Client: The target is RaiA, a bacterial ribosome-associated translation inhibitor. How can a nanobody grip a site where exposed strand backbone and greasy side chains lie among charges of both signs?

Target: MEKRITFKGMDHSVSIENFINDKLAKIEKLLLKEKGPIFFDIVMNMEHSSKLSDVEIRINGPHFSLVAHDQEREMYSAIEKTIDKMAKEITKMKDKRRDEERNGDSYKSA

Starting nanobody: QVQLVESGGGLVQVGGSLRLSCVVSGSTFSRANVGWYRQAPGKRREMVADIYSIGYTFYAGSVKGRFTISRDNAKKTSYLQMNNVKPEDTGVYYCRLVQFLSYWGQGTQVTVSS

Modelled complex:
């Protein structure tokens, strides 16, 4: 799985990068059965005027597109909340797919 | 309720150009991937081009260099620019929207004539 991590309105931080990479490892485990190629796009933005930390995570594959975002006054908290939201989005996707599969496989017949 | 409407299909001469459009309603278009697929009579539906929500594009080998996929998030529209068309490009072209599940349009016929 390929990752792109972007810092906006702030300096690059090895500590933040290590923290988000550790949290993303749990998300990758939830997506192990998904077909590739899978791309992670993470944007961390420090808003100058509001002093809020904004985090957006997008994960794209051939058969899914996932987005989560959150804002907090502290970047580590914004990352944690956005990761939690992403895990919930993955759960919603799996639940919707399970519902679709329960309705049968009538689409393949010719 | 998600709806996809393809347009722009029709008759085109070999070596000519055609631009397909897919207008999407009832979804958050900017969060989704968009794809174009085609089906010729008696064949399986095949991927032609994909554009991810983050901007990556992918093409089938048979159309690479001739077709270009694009998207306009403000108009909730994807375009497939078909250049230097060949007889084997004939078929029904479908738009696909991908988020948690896939949604399909009704398709638009493209016929390449000599």
């Amino acid at each position: 799985m390929e990752k792109r991590i972007t810092f906006k309105g702030m300096d690059h931080s090895v500590s933040i990068e290590n923290f988000i990479n550790d949290k993303l490892a749990k998300i990758e485990k939830l997506l192990l059965k998904e077909k590739g190629p899978i791309f992670f796009d993470i944007v961390m933005n420090m808003e100058h005027s509001s002093k809020l930390s904004d985090v957006e995570i997008r994960i794209n594959g051939p058969h899914f597109s996932l987005v989560a975002h959150d804002q907090e006054r502290e970047m580590y908290s914004a990352i944690e909340k956005t990761i939690d939201k992403m895990a919930k989005e993955i759960t919603k996707m799996k639940d919707k797919r399970r519902d679709e599969e329960r309705n049968g496989d009538s689409y393949k017949s010719a | 309720q998600v709806q996809l409407v393809e347009s722009g299909g029709g008759l085109v001469q070999v070596g000519g150009s055609l631009r397909l459009s897919c207008v999407v309603s009832g979804s958050t278009f900017s969060r989704a991937n968009v794809g174009w697929y085609r089906q010729a009579p008696g064949k399986r539906r095949e991927m032609v081009a994909d554009i991810y929500s983050i901007g990556y594009t992918f093409y089938a080998g048979s159309v690479k260099g001739r077709f270009t996929i694009s998207r306009d998030n403000a108009k909730k529209t994807s375009y497939l620019q078909m250049n230097n068309v060949k007889p084997e490009d004939t078929g029904v072209y479908y738009c696909r929207l991908v988020q948690f599940l896939s949604y399909w349009g009704q398709g638009t016929q493209v016929t390449v004539s000599s």

Consultant: It must bury hydrophobic surface while satisfying the polar groups it covers. All structures and binding effects here come from computation, not experiment. Numbering runs sequentially along each chain, without an antibody scheme. Changed residues are always the binder's, and their partners the target's. Each design is compared with the template, the best so far.

Client: What about R31L with Q99G? Arg31 lies against Val67, and both old residues hydrogen-bond to Ser65 through their backbones.

Consultant: That is a much poorer predicted binder. Those contacts survive, but binder Arg96 loses its bond to target Pro62, and binder Leu101 leaves target Arg97. Glycine may loosen the CDR3 loop, though the changes aren't tested separately.

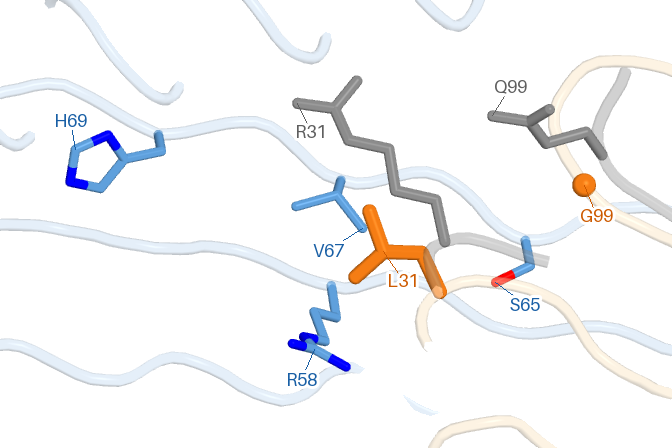
R31L and Q99G near target Ser65 and Val67, with old side chains gray, new ones orange and target residues blue. Here and below, any dashes link polar atoms that lie close in one sampled model; the text counts only contacts that most of the models share.

Client: And R31I with F100Y? Phe100 sits among Leu66, Lys92, Met93 and Lys96.

Consultant: This design is a better predicted binder and becomes the template. Ile31 preserves arginine's contacts. Tyr100 keeps the ring's neighbors and adds a hydrogen bond to Glu89. A hydroxyl reaching an acid beside a greasy patch plausibly helps, but Ile31 may contribute.

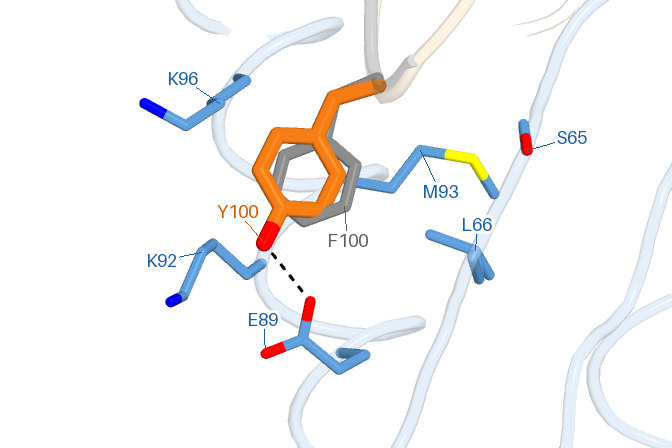
F100Y among target Leu66, Glu89, Lys92, Met93 and Lys96.

Client: S53Q with R96S? Ser53 hydrogen-bonds to Asn60, and Arg96 to His63 and the Pro62 backbone.

Consultant: The pair gives a far poorer predicted binder, with no reliable placement on the target. Serine is probably too short to replace arginine's bonds, and glutamine may crowd position 53.

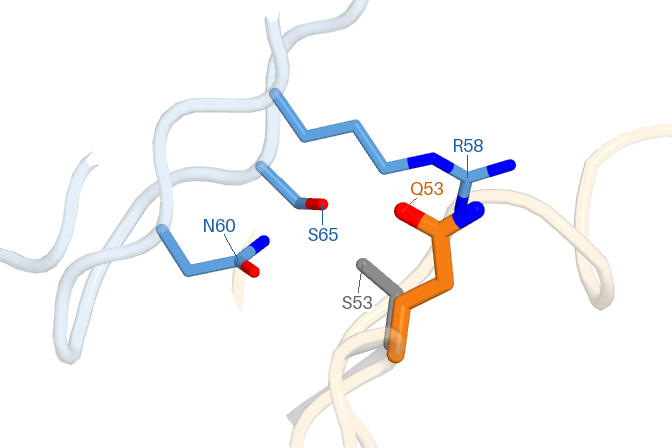
S53Q overlaid on the template's pose, near target Arg58, Asn60 and Ser65.

Client: Take A32S, Y56F, V98F and Y100F. Ala32 grazes Ser65, Tyr56 meets Phe39, Val98 contacts His63 and Phe64, and Tyr100 bonds to Glu89.

Consultant: Again a much poorer predicted binder, and its docking is uncertain. Phe100 cannot make the Glu89 bond, but the starting design docks without it, so I suspect other causes, perhaps the bulk of Phe98.

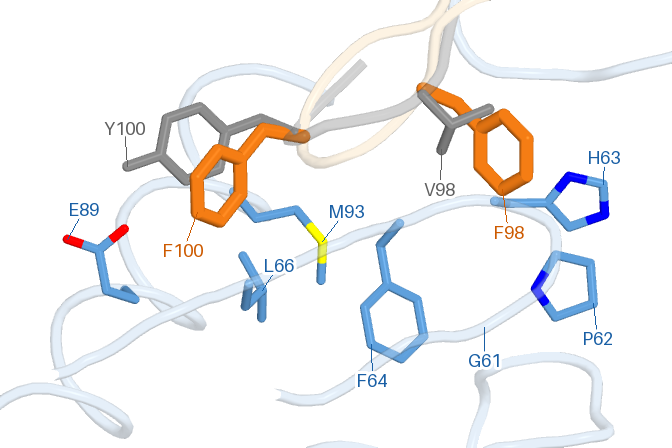
Y100F and V98F overlaid on the template's pose, near target His63, Phe64, Leu66 and Glu89.

Client: How about I54R and F58Y? Ile54 rests against Asp41, Arg58 and Asn60, and Phe58 against Pro37 and Phe39.

Consultant: They make a poorer predicted binder. Arg54 contacts Asp41 but brings its positive charge close to target Arg58, while Tyr58 retains only Phe39. Binder Asn33 and Tyr52 also lose contacts. Repulsion may outweigh new hydrogen bonds from binder Ser53 and Tyr56.

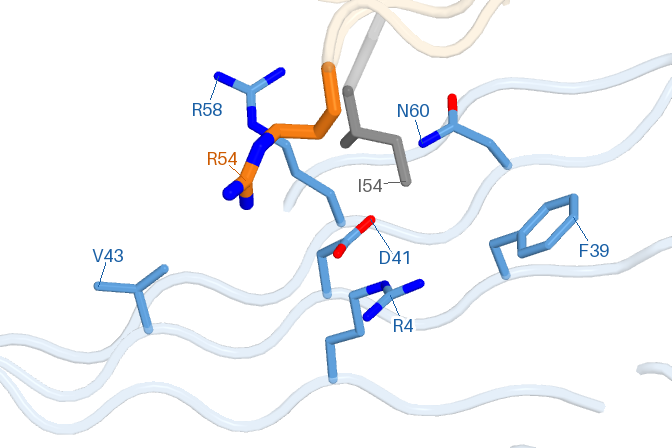
I54R near target Asp41, Arg58 and Asn60.

Client: What of I54A at that spot, with L101F? Leu101 lies along Lys96, Arg97 and Glu100.

Consultant: The result is an equally good predicted binder, roughly, so the template stays. Ala54 only brushes its neighbors, while binder Ser53 gains a bond to target Arg58, and binder Tyr56 to target Asp41. Phe101 trades Lys96 and Arg97 for Tyr107. Gains and losses may cancel.

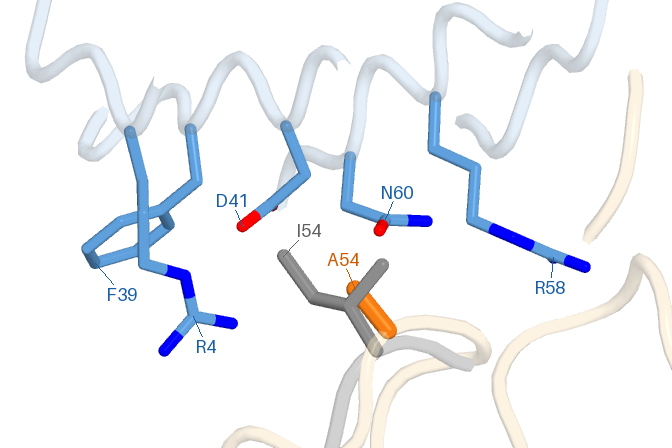
I54A near target Asp41, Arg58 and Asn60.

Client: Consider T28I, A32S, Y56R and L101I. Thr28 has no lasting partner, Ala32 skims Ser65, Tyr56 touches Phe39, and Leu101 has its helix contacts.

Consultant: Together they yield a better predicted binder, and all carry forward. Arg56 keeps Phe39 and forms a salt bridge with Glu2. Ile101 retains leucine's partners, and binder Tyr100 gains a backbone bond to target Arg97. Ile28 and Ser32 add no evident contact. The charge pair and a better-seated CDR3 are both possible explanations.

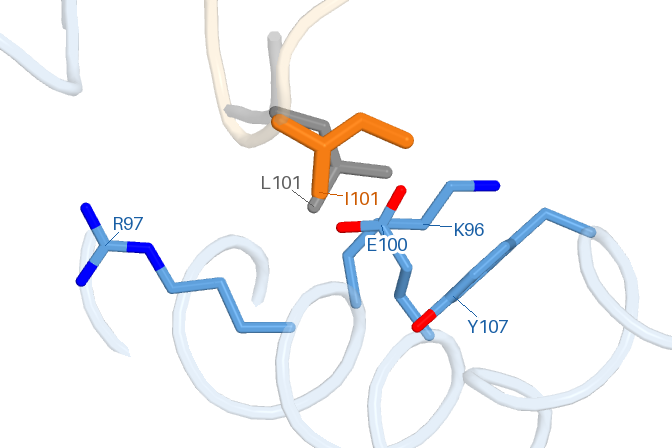
L101I beside target Lys96, Arg97, Glu100 and Tyr107.

Client: Y52T with R96T? Tyr52 covers Phe39, Asn60, Gly61 and Pro62, and Arg96 bonds to Pro62 and His63.

Consultant: This is a far poorer predicted binder, lacking a trustworthy binding mode. Threonine offers neither the ring's breadth nor arginine's reach, so both sides of that target loop probably lose support.

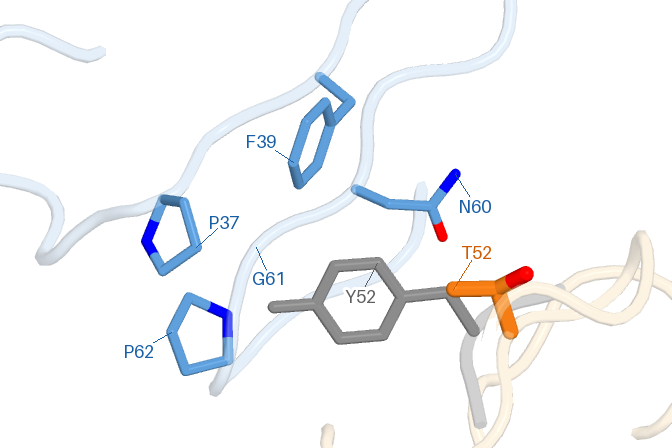
Y52T overlaid on the template's pose, near target Phe39, Asn60, Gly61 and Pro62.

Client: Suppose I54A comes with S102T. Ile54 now contacts just Arg58, and Ser102 lightly touches Glu100.

Consultant: A better predicted binder emerges and becomes the template. Ala54 meets Asp41 and Arg58, while Thr102 has no steady partner. Binder Ser53 gains a bond to target Arg58, and binder Arg56 switches its salt bridge from Glu2 to Asp41, despite nearing target Arg4. Both designs with alanine bring position 56 to Asp41, suggesting that it makes room, though its effect isn't isolated.

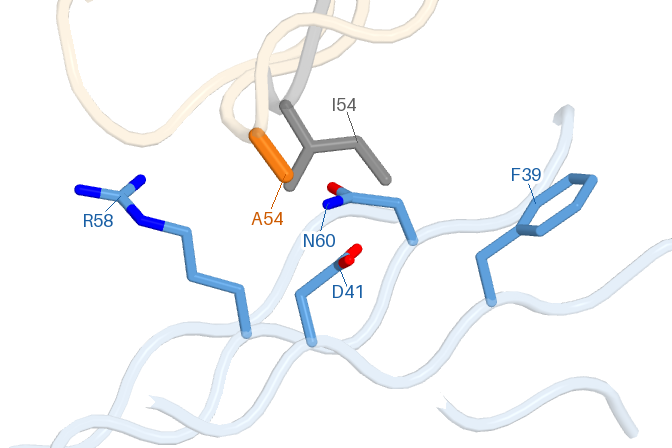
I54A beside target Phe39, Asp41, Arg58 and Asn60.

Client: And S30D with Y52L? Ser30 grazes Arg58, and Tyr52 now spans Phe39, Asn60 and Gly61.

Consultant: That makes a poorer predicted binder. Asp30 stays at the fringe of Arg58 without forming a salt bridge, and Leu52 loses Gly61. A flat ring probably covers the exposed glycine backbone better than a branched chain does.

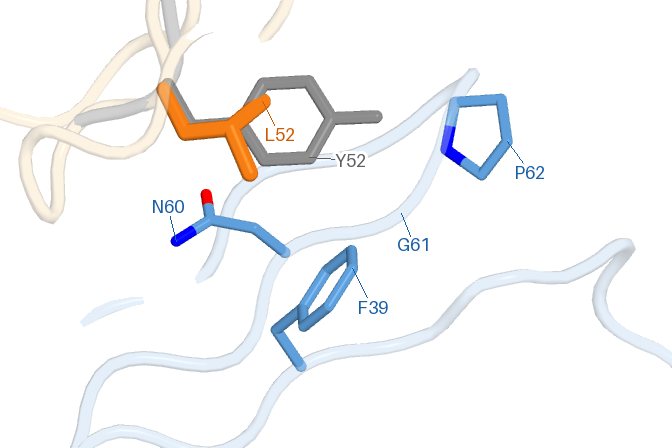
Y52L near target Phe39, Asn60, Gly61 and Pro62.

Client: Y52W at the same position, plus F58S? Phe58 leans on Phe39.

Consultant: This too is a poorer predicted binder. Trp52 keeps tyrosine's partners and adds Pro62, but Ser58 loses hold of the target. Uncovering Phe39 may be the cost, so tryptophan itself is hard to judge.

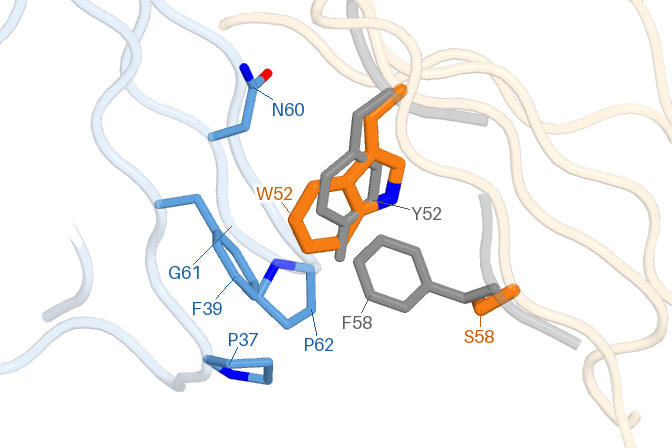
Y52W and F58S near target Pro37, Phe39, Asn60 and Pro62.

Client: What about Y52K and R56Y? Both old residues touch Phe39, and Arg56 pairs with Asp41 near Arg4.

Consultant: The combination is a poorer predicted binder. Lys52 bonds to the Gly61 backbone but leaves Phe39. Tyr56 contacts Arg4 and Phe39 and hydrogen-bonds to Asp41. Those bonds apparently don't repay the lost ring at 52 and the lost salt bridge.

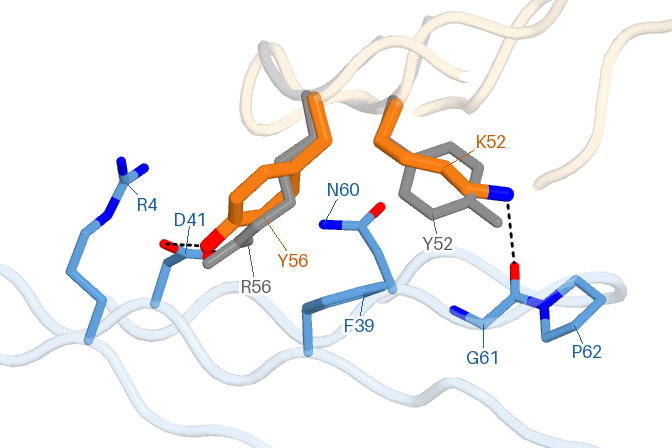
R56Y and Y52K near target Arg4, Phe39, Asp41 and Gly61.

Client: Take N33M, Y52F, R56L and Y103F. Asn33 bonds to the backbone of Gly61 and Phe64, Tyr52 and Arg56 flank Phe39, and Tyr103 brushes Lys96.

Consultant: It is a much poorer predicted binder. Met33 merely rests against Pro62, Phe52 loses Gly61, Leu56 hardly reaches Phe39, and Phe103 has no stable contact. Binder Ser53 also loses target Ser65. Stripping away hydrogen bonds and the salt bridge probably leaves target polar groups unsatisfied.

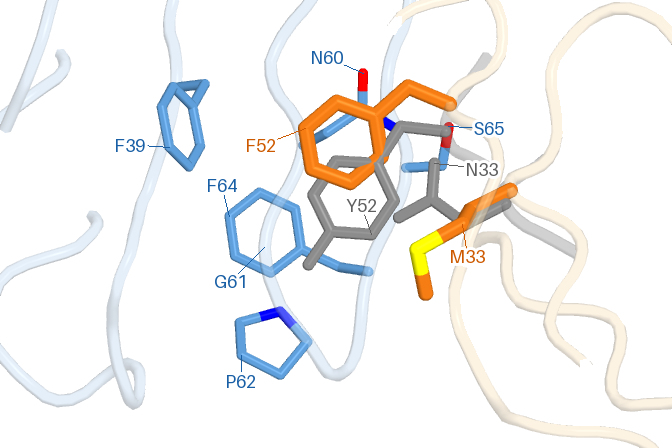
Y52F and N33M near target Phe39, Gly61, Pro62 and Phe64.

Client: Y52F, S53A, F58T and Y100R? Tyr52 and Phe58 touch Phe39, Ser53 bonds to Arg58, Asn60 and Ser65, and Tyr100 nestles against the helix.

Consultant: These give a far poorer predicted binder with no dependable pose. Alanine lacks serine's hydroxyl, threonine offers Phe39 less surface, and Arg100 would face Lys92, Lys96 and Arg97. Any of these could be responsible.

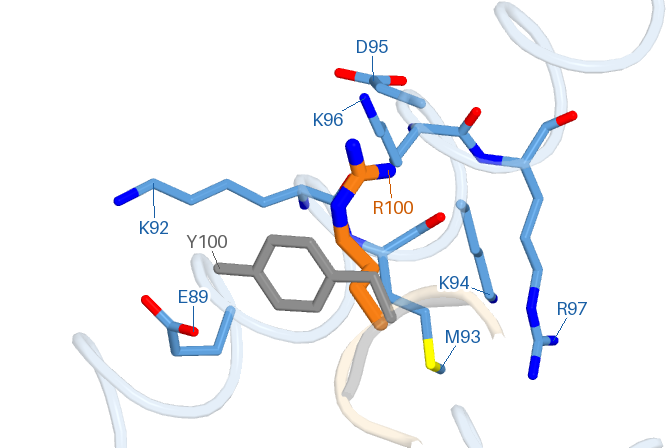
Y100R overlaid on the template's pose, near target Glu89, Lys92, Lys96 and Arg97.

Client: N33P with Y52K? Asn33 bonds to the Gly61 and Phe64 backbone, and Tyr52 spans Phe39, Asn60 and Gly61.

Consultant: Here is another much poorer predicted binder, whose placement is unresolved. Proline cannot donate hydrogen bonds and may distort the binder's backbone, likely compounding the loss of the ring.

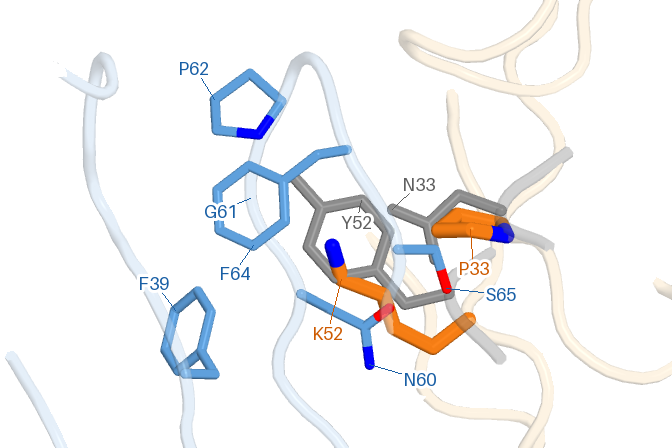
Y52K and N33P overlaid on the template's pose, near target Phe39, Gly61 and Phe64.

Client: And Y52K with Y103I, replacing that same ring and the tyrosine skimming Lys96?

Consultant: A far poorer predicted binder results, without a credible complex. Lys52 is suspect, but it still docks when paired with Tyr56. Tyr103 may support the binder's own loop; its faint target contact doesn't explain the drop.

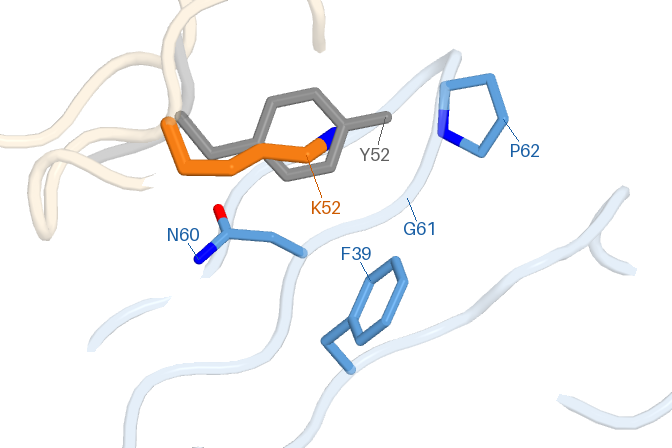
Y52K overlaid on the template's pose, near target Phe39, Asn60, Gly61 and Pro62.

Client: Which design comes out on top?

Consultant: The one carrying T28I, R31I, A32S, I54A, Y56R, F100Y, L101I and S102T. It is a far better predicted binder than the start, with a confidently modelled interface.

Final design: QVQLVESGGGLVQVGGSLRLSCVVSGSIFSISNVGWYRQAPGKRREMVADIYSAGRTFYAGSVKGRFTISRDNAKKTSYLQMNNVKPEDTGVYYCRLVQYITYWGQGTQVTVSS

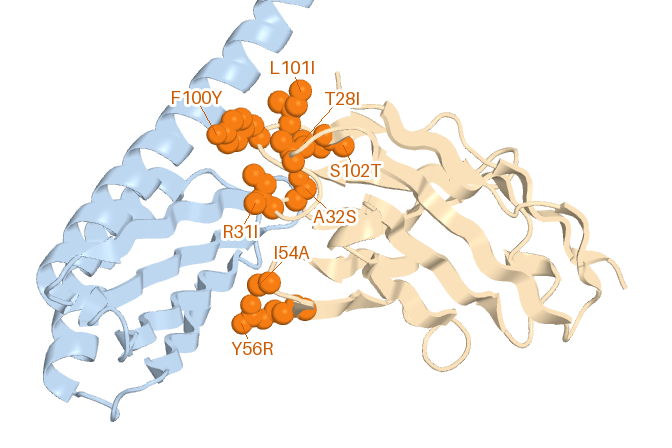
The final complex, with the target pale blue, the binder pale orange and side chains differing from the start as orange spheres.

Client: So what does this target want?

Consultant: The predictions favor binder Tyr52 and Phe58 around target Phe39, with Arg56 reaching Asp41 and a small residue at 54. They favor polar side chains at Asn33, Ser53 and Arg96, bonding to the target from Arg58 to Ser65. Binder Ile31 and Gln99 hold target Ser65 through their backbones, and compact Val98 fits against His63 and Phe64. Along the target helix, Tyr100 supplies a ring and a hydroxyl for Glu89, with aliphatic Ile101 beside it.

They argue against replacing Tyr52, shrinking Phe58 or Arg96, removing those polar bonds, putting glycine at 99, or placing positive charge at 54 or 100. Since changes always come in groups, each preference remains an inference.